The target is a HutD-family protein, with this sequence: MSEAQATFAPESILELSKSAKKQWELGQVRLIAAGTLSDAGTLQRSSEAEATWQVSIRSIEKEASFTAALPAQVITLIAGDFVQLDVEGEPHGLEPLRPLKFTSSAPVEASQPTEELLTVYVATDPQKVRPTVRVVELSKKREQYLFDGQLGILIQGSAVLLLGDQQQSVNLRDTVAGSDAQEPRISGRGVMAVVSFDLP

The starting binder is a nanobody (VHH), numbered sequentially along its chain: QVQLVESGGGLVQPGGSLRLSCAASGFSISDSIMTWVRQAPGKGPEWIAVILGEGIDQRTDSTKGRFTISRDNAKNTLYLQMTSLKPEDTALYYCAKYSNDSSSSGQDYRGPGTQVTVSS

Folding the sequences together gives this model.
Amino acid sequence: MSEAQATFAPESILELSKSAKKQWELGQVRLIAAGTLSDAGTLQRSSEAEATWQVSIRSIEKEASFTAALPAQVITLIAGDFVQLDVEGEPHGLEPLRPLKFTSSAPVEASQPTEELLTVYVATDPQKVRPTVRVVELSKKREQYLFDGQLGILIQGSAVLLLGDQQQSVNLRDTVAGSDAQEPRISGRGVMAVVSFDLP
Amino acid sequence: QVQLVESGGGLVQPGGSLRLSCAASGFSISDSIMTWVRQAPGKGPEWIAVILGEGIDQRTDSTKGRFTISRDNAKNTLYLQMTSLKPEDTALYYCAKYSNDSSSSGQDYRGPGTQVTVSS
Repeated sequence: MSEAQATFAPESILELSKSAKKQWELGQVRLIAAGTLSDAGTLQRSSEAEATWQVSIRSIEKEASFTAALPAQVITLIAGDFVQLDVEGEPHGLEPLRPLKFTSSAPVEASQPTEELLTVYVATDPQKVRPTVRVVELSKKREQYLFDGQLGILIQGSAVLLLGDQQQSVNLRDTVAGSDAQEPRISGRGVMAVVSFDLP
Repeated sequence: QVQLVESGGGLVQPGGSLRLSCAASGFSISDSIMTWVRQAPGKGPEWIAVILGEGIDQRTDSTKGRFTISRDNAKNTLYLQMTSLKPEDTALYYCAKYSNDSSSSGQDYRGPGTQVTVSS
């Protein structure tokens, strides 16, 4: 795959199992994707070093501090019960399925982690990309559309990706890219984290 | 106006059961992430269970197998069915509507709670 300028096709599901497990300050991380945002609002692949946005699944296994991957951050607890994050001296409780958004380059201190915590971690350069995370319930009756600038991460349950008349299974913690042109739709019984990247 | 009002608490003996209700108004619970939280005297709040939609739920380990979260969309009411109650379950129980959207994180709402007391 070309490192830059390649786009994300909806039918090319981003499989978490194919992402290498690496270390971060609080545990393990698997990168889902990293890239840039074109002037037209299209996600483009890039290396992590050149990326203005990235999305990863990160465990929190201990009390420690972490540094931002990029200053604009949204962290959502998708497994486990609780951890406290101190951002520039302000405590925030991270609770299931409630996105926490903040902008800071200072270290963030994690304390009081419960067992088996997993998060969806979104980080962007706030001068280039504004991130939003919305946690949605999937339905077999009401399909979830994914548009340009969006990534849908299946965080609970089961789902299928519908493209025209074709369908394809979406496994837990896999990610589908949105597209205004192809109009991908997600059907199932589960919960999806919809990450949106917009120009500032 | 978003309002949440809990009921169904009371005094119960160990091993007993209670069903808590949370009547919601000003929004539809079918479109929201709904949760139960408890707070025992002198302790911080403890998340218990969350429900999203028609059957996706998650419960904390300490209540797994004893507490069941559910809802009735027609009545716009959230429930917590509690069984095998223990003295350590004594707490103020309240329901909450969480913001599911990072752009509106200041929009969380809670009810005033209902007291559950488990003692012999």

All structures and mutational effects described here come from computation, and none from experiment.

The first step combines three binder mutations, Ile33 to Leu in CDR1 with Glu54 to Asp and Ile56 to Thr in CDR2, and leaves a predicted weaker binder. In the starting design, Ile33 rests against target Leu97, and Ile56 against target Gln156, Gly190 and Val191. Glu54 makes a salt bridge with target Arg189 and a backbone hydrogen bond to target Glu137. The variant cannot be placed reliably on the target, and no single mutation can be blamed. The starting design remains the template, the best design so far, on which the next variant is built.

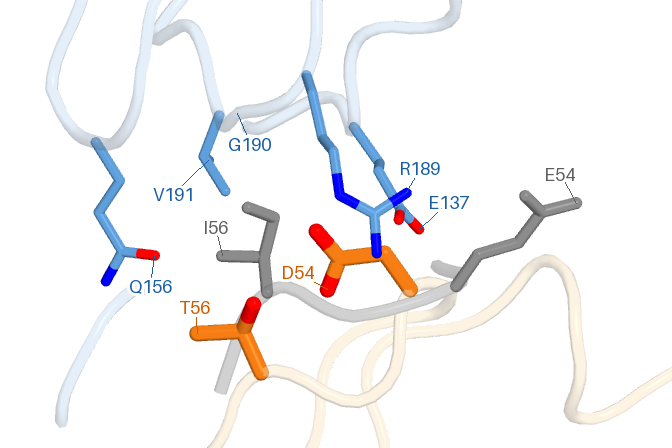
Binder Glu54 to Asp and Ile56 to Thr, with old side chains in gray, new ones in orange, and target Glu137, Gln156, Arg189, Gly190 and Val191 in blue. Throughout, dashed lines are the polar contacts of just the one model drawn; some don't hold up in repeat predictions, and the text doesn't count them.

Step two, Ser99 to Gln in CDR3, gives about the same predicted affinity. Either side chain only grazes target Arg98 and Pro99, which suggests that little depends on this exchange. Elsewhere, binder Glu54 settles against target Glu137, adding contact but bringing like charges together. The template keeps Ser99.

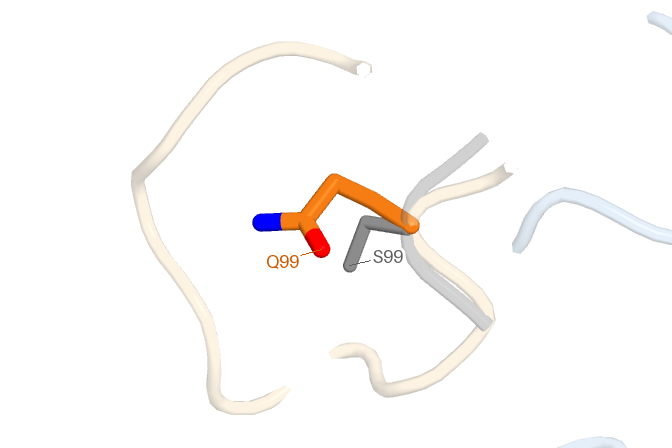
Binder Ser99 to Gln, with no target residue near enough to be drawn.

In step three, Ser103 to Trp in CDR3 is a predicted loss for binding. The serine lies just within reach of target Thr132, while the tryptophan variant has no dependable binding geometry. A light contact need not imply spare room, and the indole ring may be too large here. Ser103 stays.

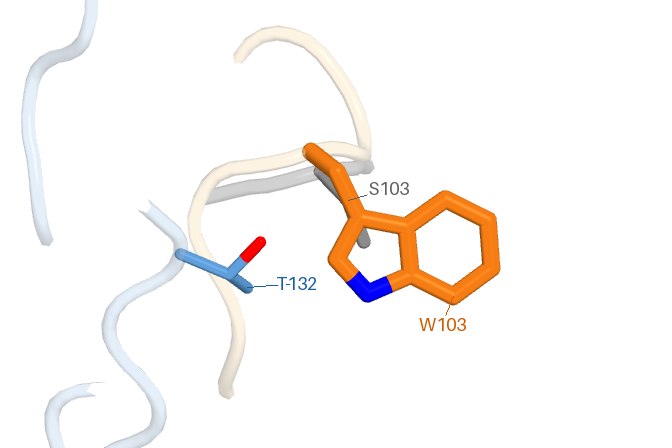
Binder Ser103 to Trp, beside target Thr132.

Step four, Asp101 to Val in CDR3, leaves a binder expected to be far weaker. Asp101 lies against target Arg134, and with valine no trustworthy complex emerges. Although no salt bridge is seen, a carboxylate plausibly suits this positive neighbor better than a branched hydrocarbon does. The template retains Asp101.

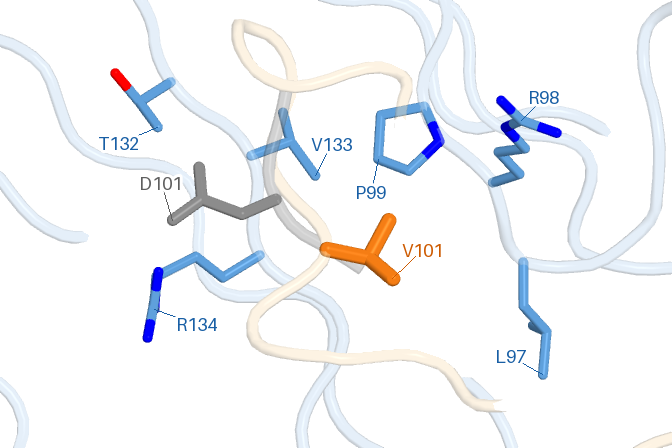
Binder Asp101 to Val, with target Leu97 to Pro99 and Thr132 to Arg134.

Step five, Leu52 to Arg in CDR2, brings a large loss of predicted affinity. Leu52 fits against target Glu137 and Val191. Arginine could in principle pair with the glutamate, but the variant's position on the target is uncertain. Its long, charged side chain may be hard to accommodate beside the nonpolar valine. Leu52 is kept.

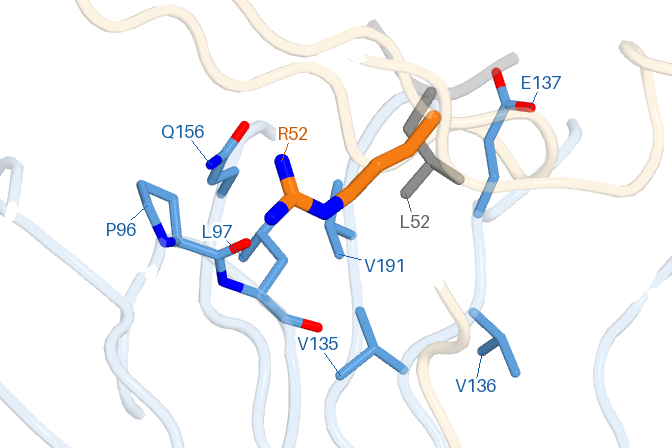
Binder Leu52 to Arg, with the variant laid onto the earlier design's pose, among target residues including Leu97, Glu137 and Val191.

In step six, Ile33 to Phe in CDR1 with Glu54 to Ser in CDR2 is, by prediction, a large gain for binding. Where Ile33 meets only target Leu97, the aromatic ring also reaches Val135 and Glu137 on a target strand. Ser54 gives up the salt bridge to target Arg189, but keeps the backbone hydrogen bond to Glu137 and also bonds to it through its hydroxyl. Elsewhere, binder Leu52 loses touch with target Val191, and binder Asp61 gains a backbone hydrogen bond to target Asp81, despite their like charges.

Broader packing and the removal of a negative charge near target Glu137 may both help, though this step cannot separate them. The double mutant becomes the template.

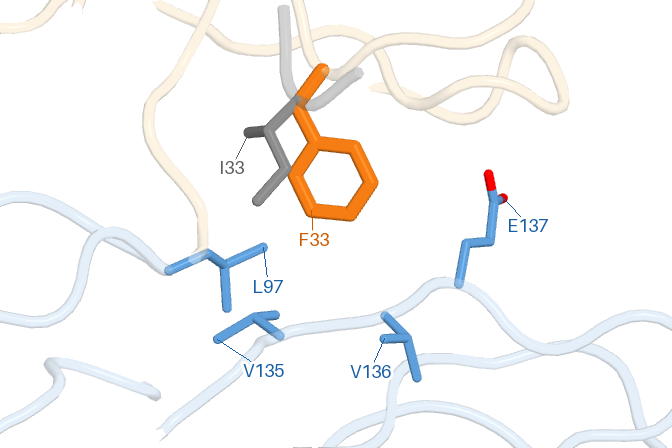
Binder Ile33 to Phe, with target Leu97, Val135, Val136 and Glu137.

Step seven, Ser105 to Thr in CDR3, leaves a binder predicted to be about equally good. Serine has no lasting contact with the target, and threonine merely brushes target Lys101, so the added methyl group seems to have little to do. The template is unchanged.

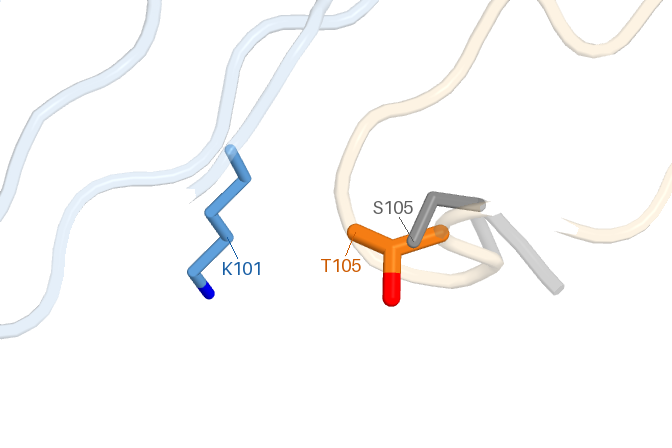
Binder Ser105 to Thr, near target Lys101.

Step eight joins Phe33 to Ile in CDR1 with Tyr98 to Glu and Ser103 to Asn in CDR3, and predicted affinity falls steeply. In the template, Phe33 spans target Leu97, Val135 and Glu137, Tyr98 leans on target Arg98, and Ser103 skims target Thr132. The variant yields no reliable structure for comparison. Removing both aromatic rings probably costs packing, but each mutation's share is unknown. None is carried forward.

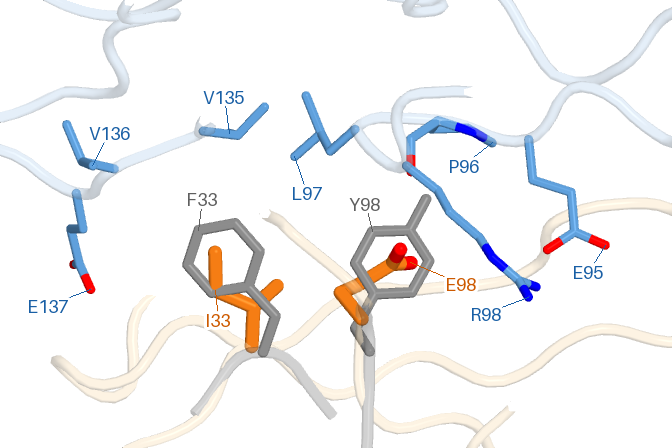
Binder Tyr98 to Glu and Phe33 to Ile, with target Glu95 to Arg98 and Val135 to Glu137.

In step nine, Phe33 to Leu alone is a computed loss for binding. Leucine keeps the contact with target Leu97 but, like the original isoleucine, falls short of target Val135 and Glu137. This comparison isolates position 33 and suggests that the ring's reach matters beyond simple hydrophobicity. Phe33 stays.

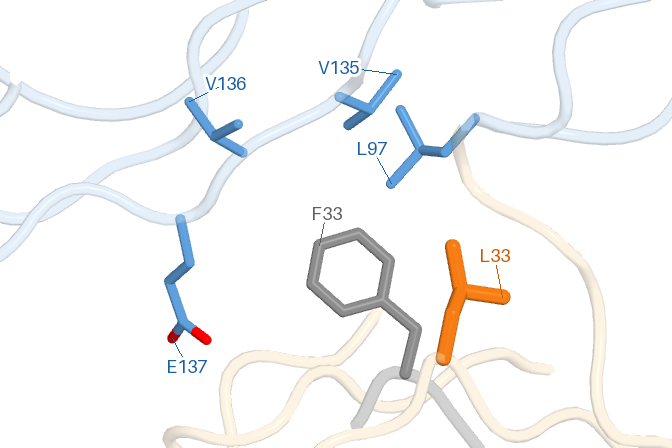
Binder Phe33 to Leu, with target Leu97, Val135, Val136 and Glu137.

Step ten, Arg59 to Lys in CDR2 with Ser102 to Trp in CDR3, leaves a predicted weaker binder. Either residue at position 59 makes only glancing contact with target Asp81. Ser102, however, nestles against target Pro99 and Lys101 and hydrogen bonds to the backbone of target Val133 through both backbone and hydroxyl, whereas tryptophan hardly meets Pro99 and Val133.

Binder Asn100 also loses its hydrogen bonds to target Val135, and binder Asp101 its contact with target Arg134. The likeliest reading is that the bulky ring pries CDR3 off the target strand. Neither mutation is kept.

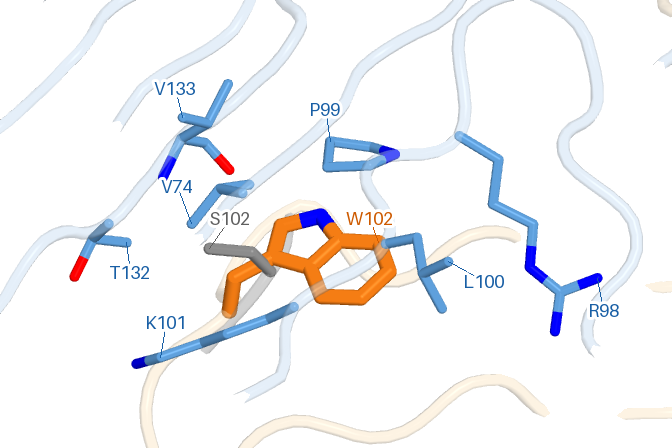
Binder Ser102 to Trp, among target residues including Pro99, Lys101 and Val133.

Step eleven, Tyr98 to Leu in CDR3, gives a gain in predicted affinity. Both side chains lie against target Arg98, so the contacts do not explain the difference, although they do show that this packing needs no aromatic ring. Leu98 enters the template.

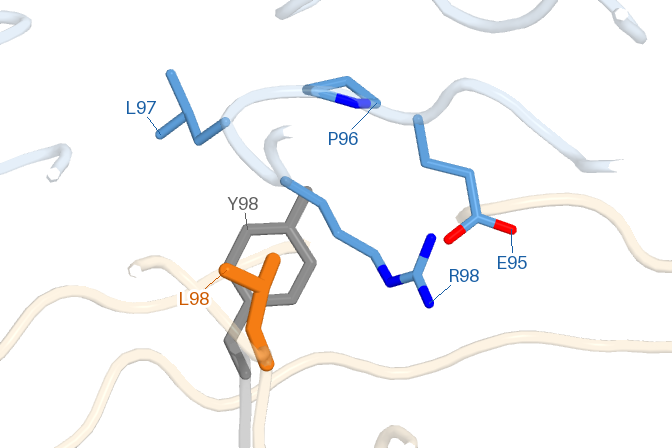
Binder Tyr98 to Leu, with target Glu95, Pro96, Leu97 and Arg98.

In step twelve, Ser54 to Asn in CDR2 is a modelled loss for binding. Asparagine preserves the backbone and side-chain hydrogen bonds to target Glu137 and even adds packing against it. The contacts therefore offer no clear cause, and more contact is evidently no guarantee of improvement. Ser54 is retained.

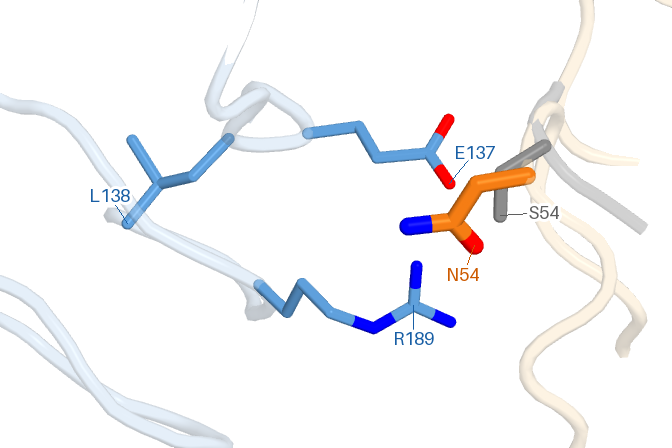
Binder Ser54 to Asn, with target Glu137, Leu138 and Arg189.

Step thirteen, Leu52 to Asp with Ser54 to His in CDR2, leaves a binder predicted to be much weaker. Both template residues engage target Glu137, leucine by packing and serine by hydrogen bonding, and the variant finds no well-defined placement. Aspartate may repel the glutamate and histidine may crowd it, but these effects are not tested separately. The template stands.

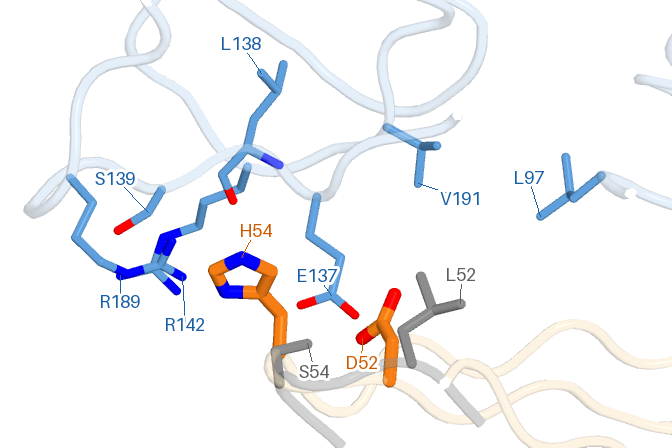
Binder Ser54 to His and Leu52 to Asp, among target residues including Glu137, Arg189 and Val191.

Step fourteen pairs Ser99 to Arg with Ser102 to Phe in CDR3, for a large drop in predicted affinity. Neither new residue holds a steady contact, so position 99 loses its light touch on target Arg98 and Pro99, and position 102 its hold on target Pro99, Lys101 and Val133. The backbone pairing of binder Asn100 with target Val135 disappears, as does the contact of binder Asp101 with target Arg134. The resemblance to step ten points to bulk at position 102, though repulsion between the new arginine and target Arg98 may contribute. Both serines stay.

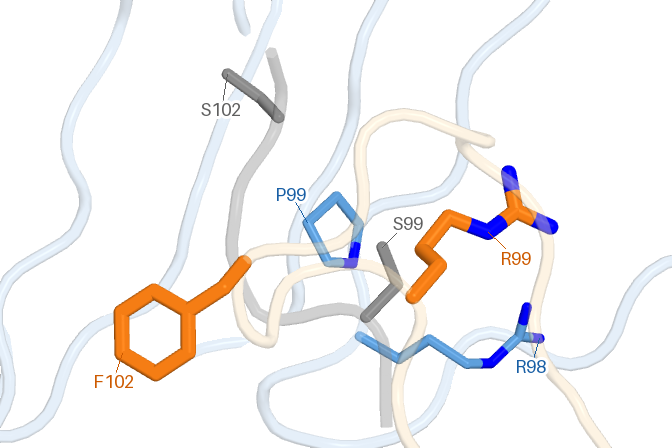
Binder Ser102 to Phe and Ser99 to Arg, with the old binder laid onto the new pose, beside target Arg98 and Pro99.

In step fifteen, Ile29 to Phe in CDR1, Ile56 to Val in CDR2 and Ser99 to Gln in CDR3 are together a predicted gain for binding. Position 29 has no stable target contact before or after. Ile56 grazes target Glu137 and Arg189, valine only Glu137, and position 99 remains at the fringe of target Arg98 and Pro99. Elsewhere, binder Phe33 gains contact with target Val136, while binder Gln58 loses a hydrogen bond to target Gln156 and binder Asp108 its packing against target Arg98.

The benefit may be indirect, and it cannot be assigned to one mutation; Gln99 alone makes little difference in step two. All three are carried forward.

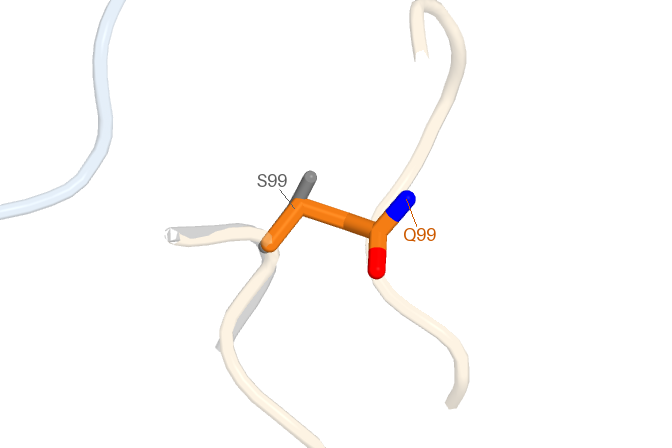
Binder Ser99 to Gln, with no target residue within drawing range.

The resulting design is the best of the series and is predicted to bind far better than the start. It carries Phe29, Phe33, Ser54, Val56, Leu98 and Gln99: QVQLVESGGGLVQPGGSLRLSCAASGFSFSDSFMTWVRQAPGKGPEWIAVILGSGVDQRTDSTKGRFTISRDNAKNTLYLQMTSLKPEDTALYYCAKLQNDSSSSGQDYRGPGTQVTVSS

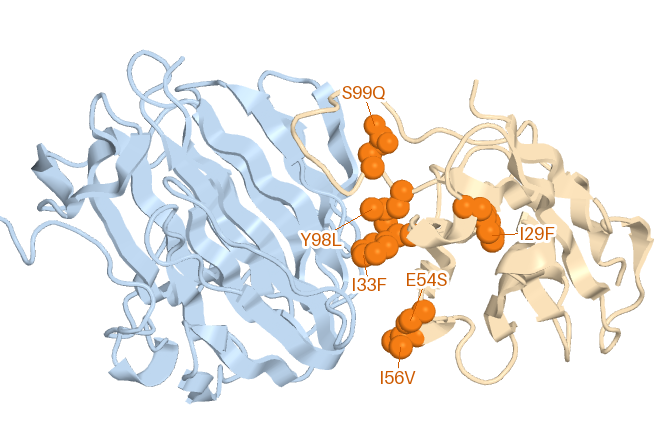
The whole final complex, with the target in pale blue, the binder in pale orange, and side chains that differ from the start as orange spheres.

The predictions favor a binder that grips both the target strand from Val133 to Glu137 and the target loop from Glu95 to Pro99. In CDR3, Asn100 and Ser102 hydrogen bond to the strand's backbone, with Asp101 between them against target Arg134. Binder position 33 does best with an aromatic ring bridging strand and loop. Around target Glu137, the preferred binder residues are a nonpolar Leu52, a backbone-bonding Gly53 and a small, uncharged Ser54. Target Arg98 takes packing from binder Leu98 and a salt bridge from binder Asp108, while framework Trp47, Thr60 and Asp61 extend the interface to target Asp81.

The predictions disfavor valine at binder position 101, tryptophan at 103 and arginine at 52, and combined mutations also warn against aspartate at 52 and large rings at 102. Modest polar substitutions appear to be tolerated at the peripheral positions 99 and 105.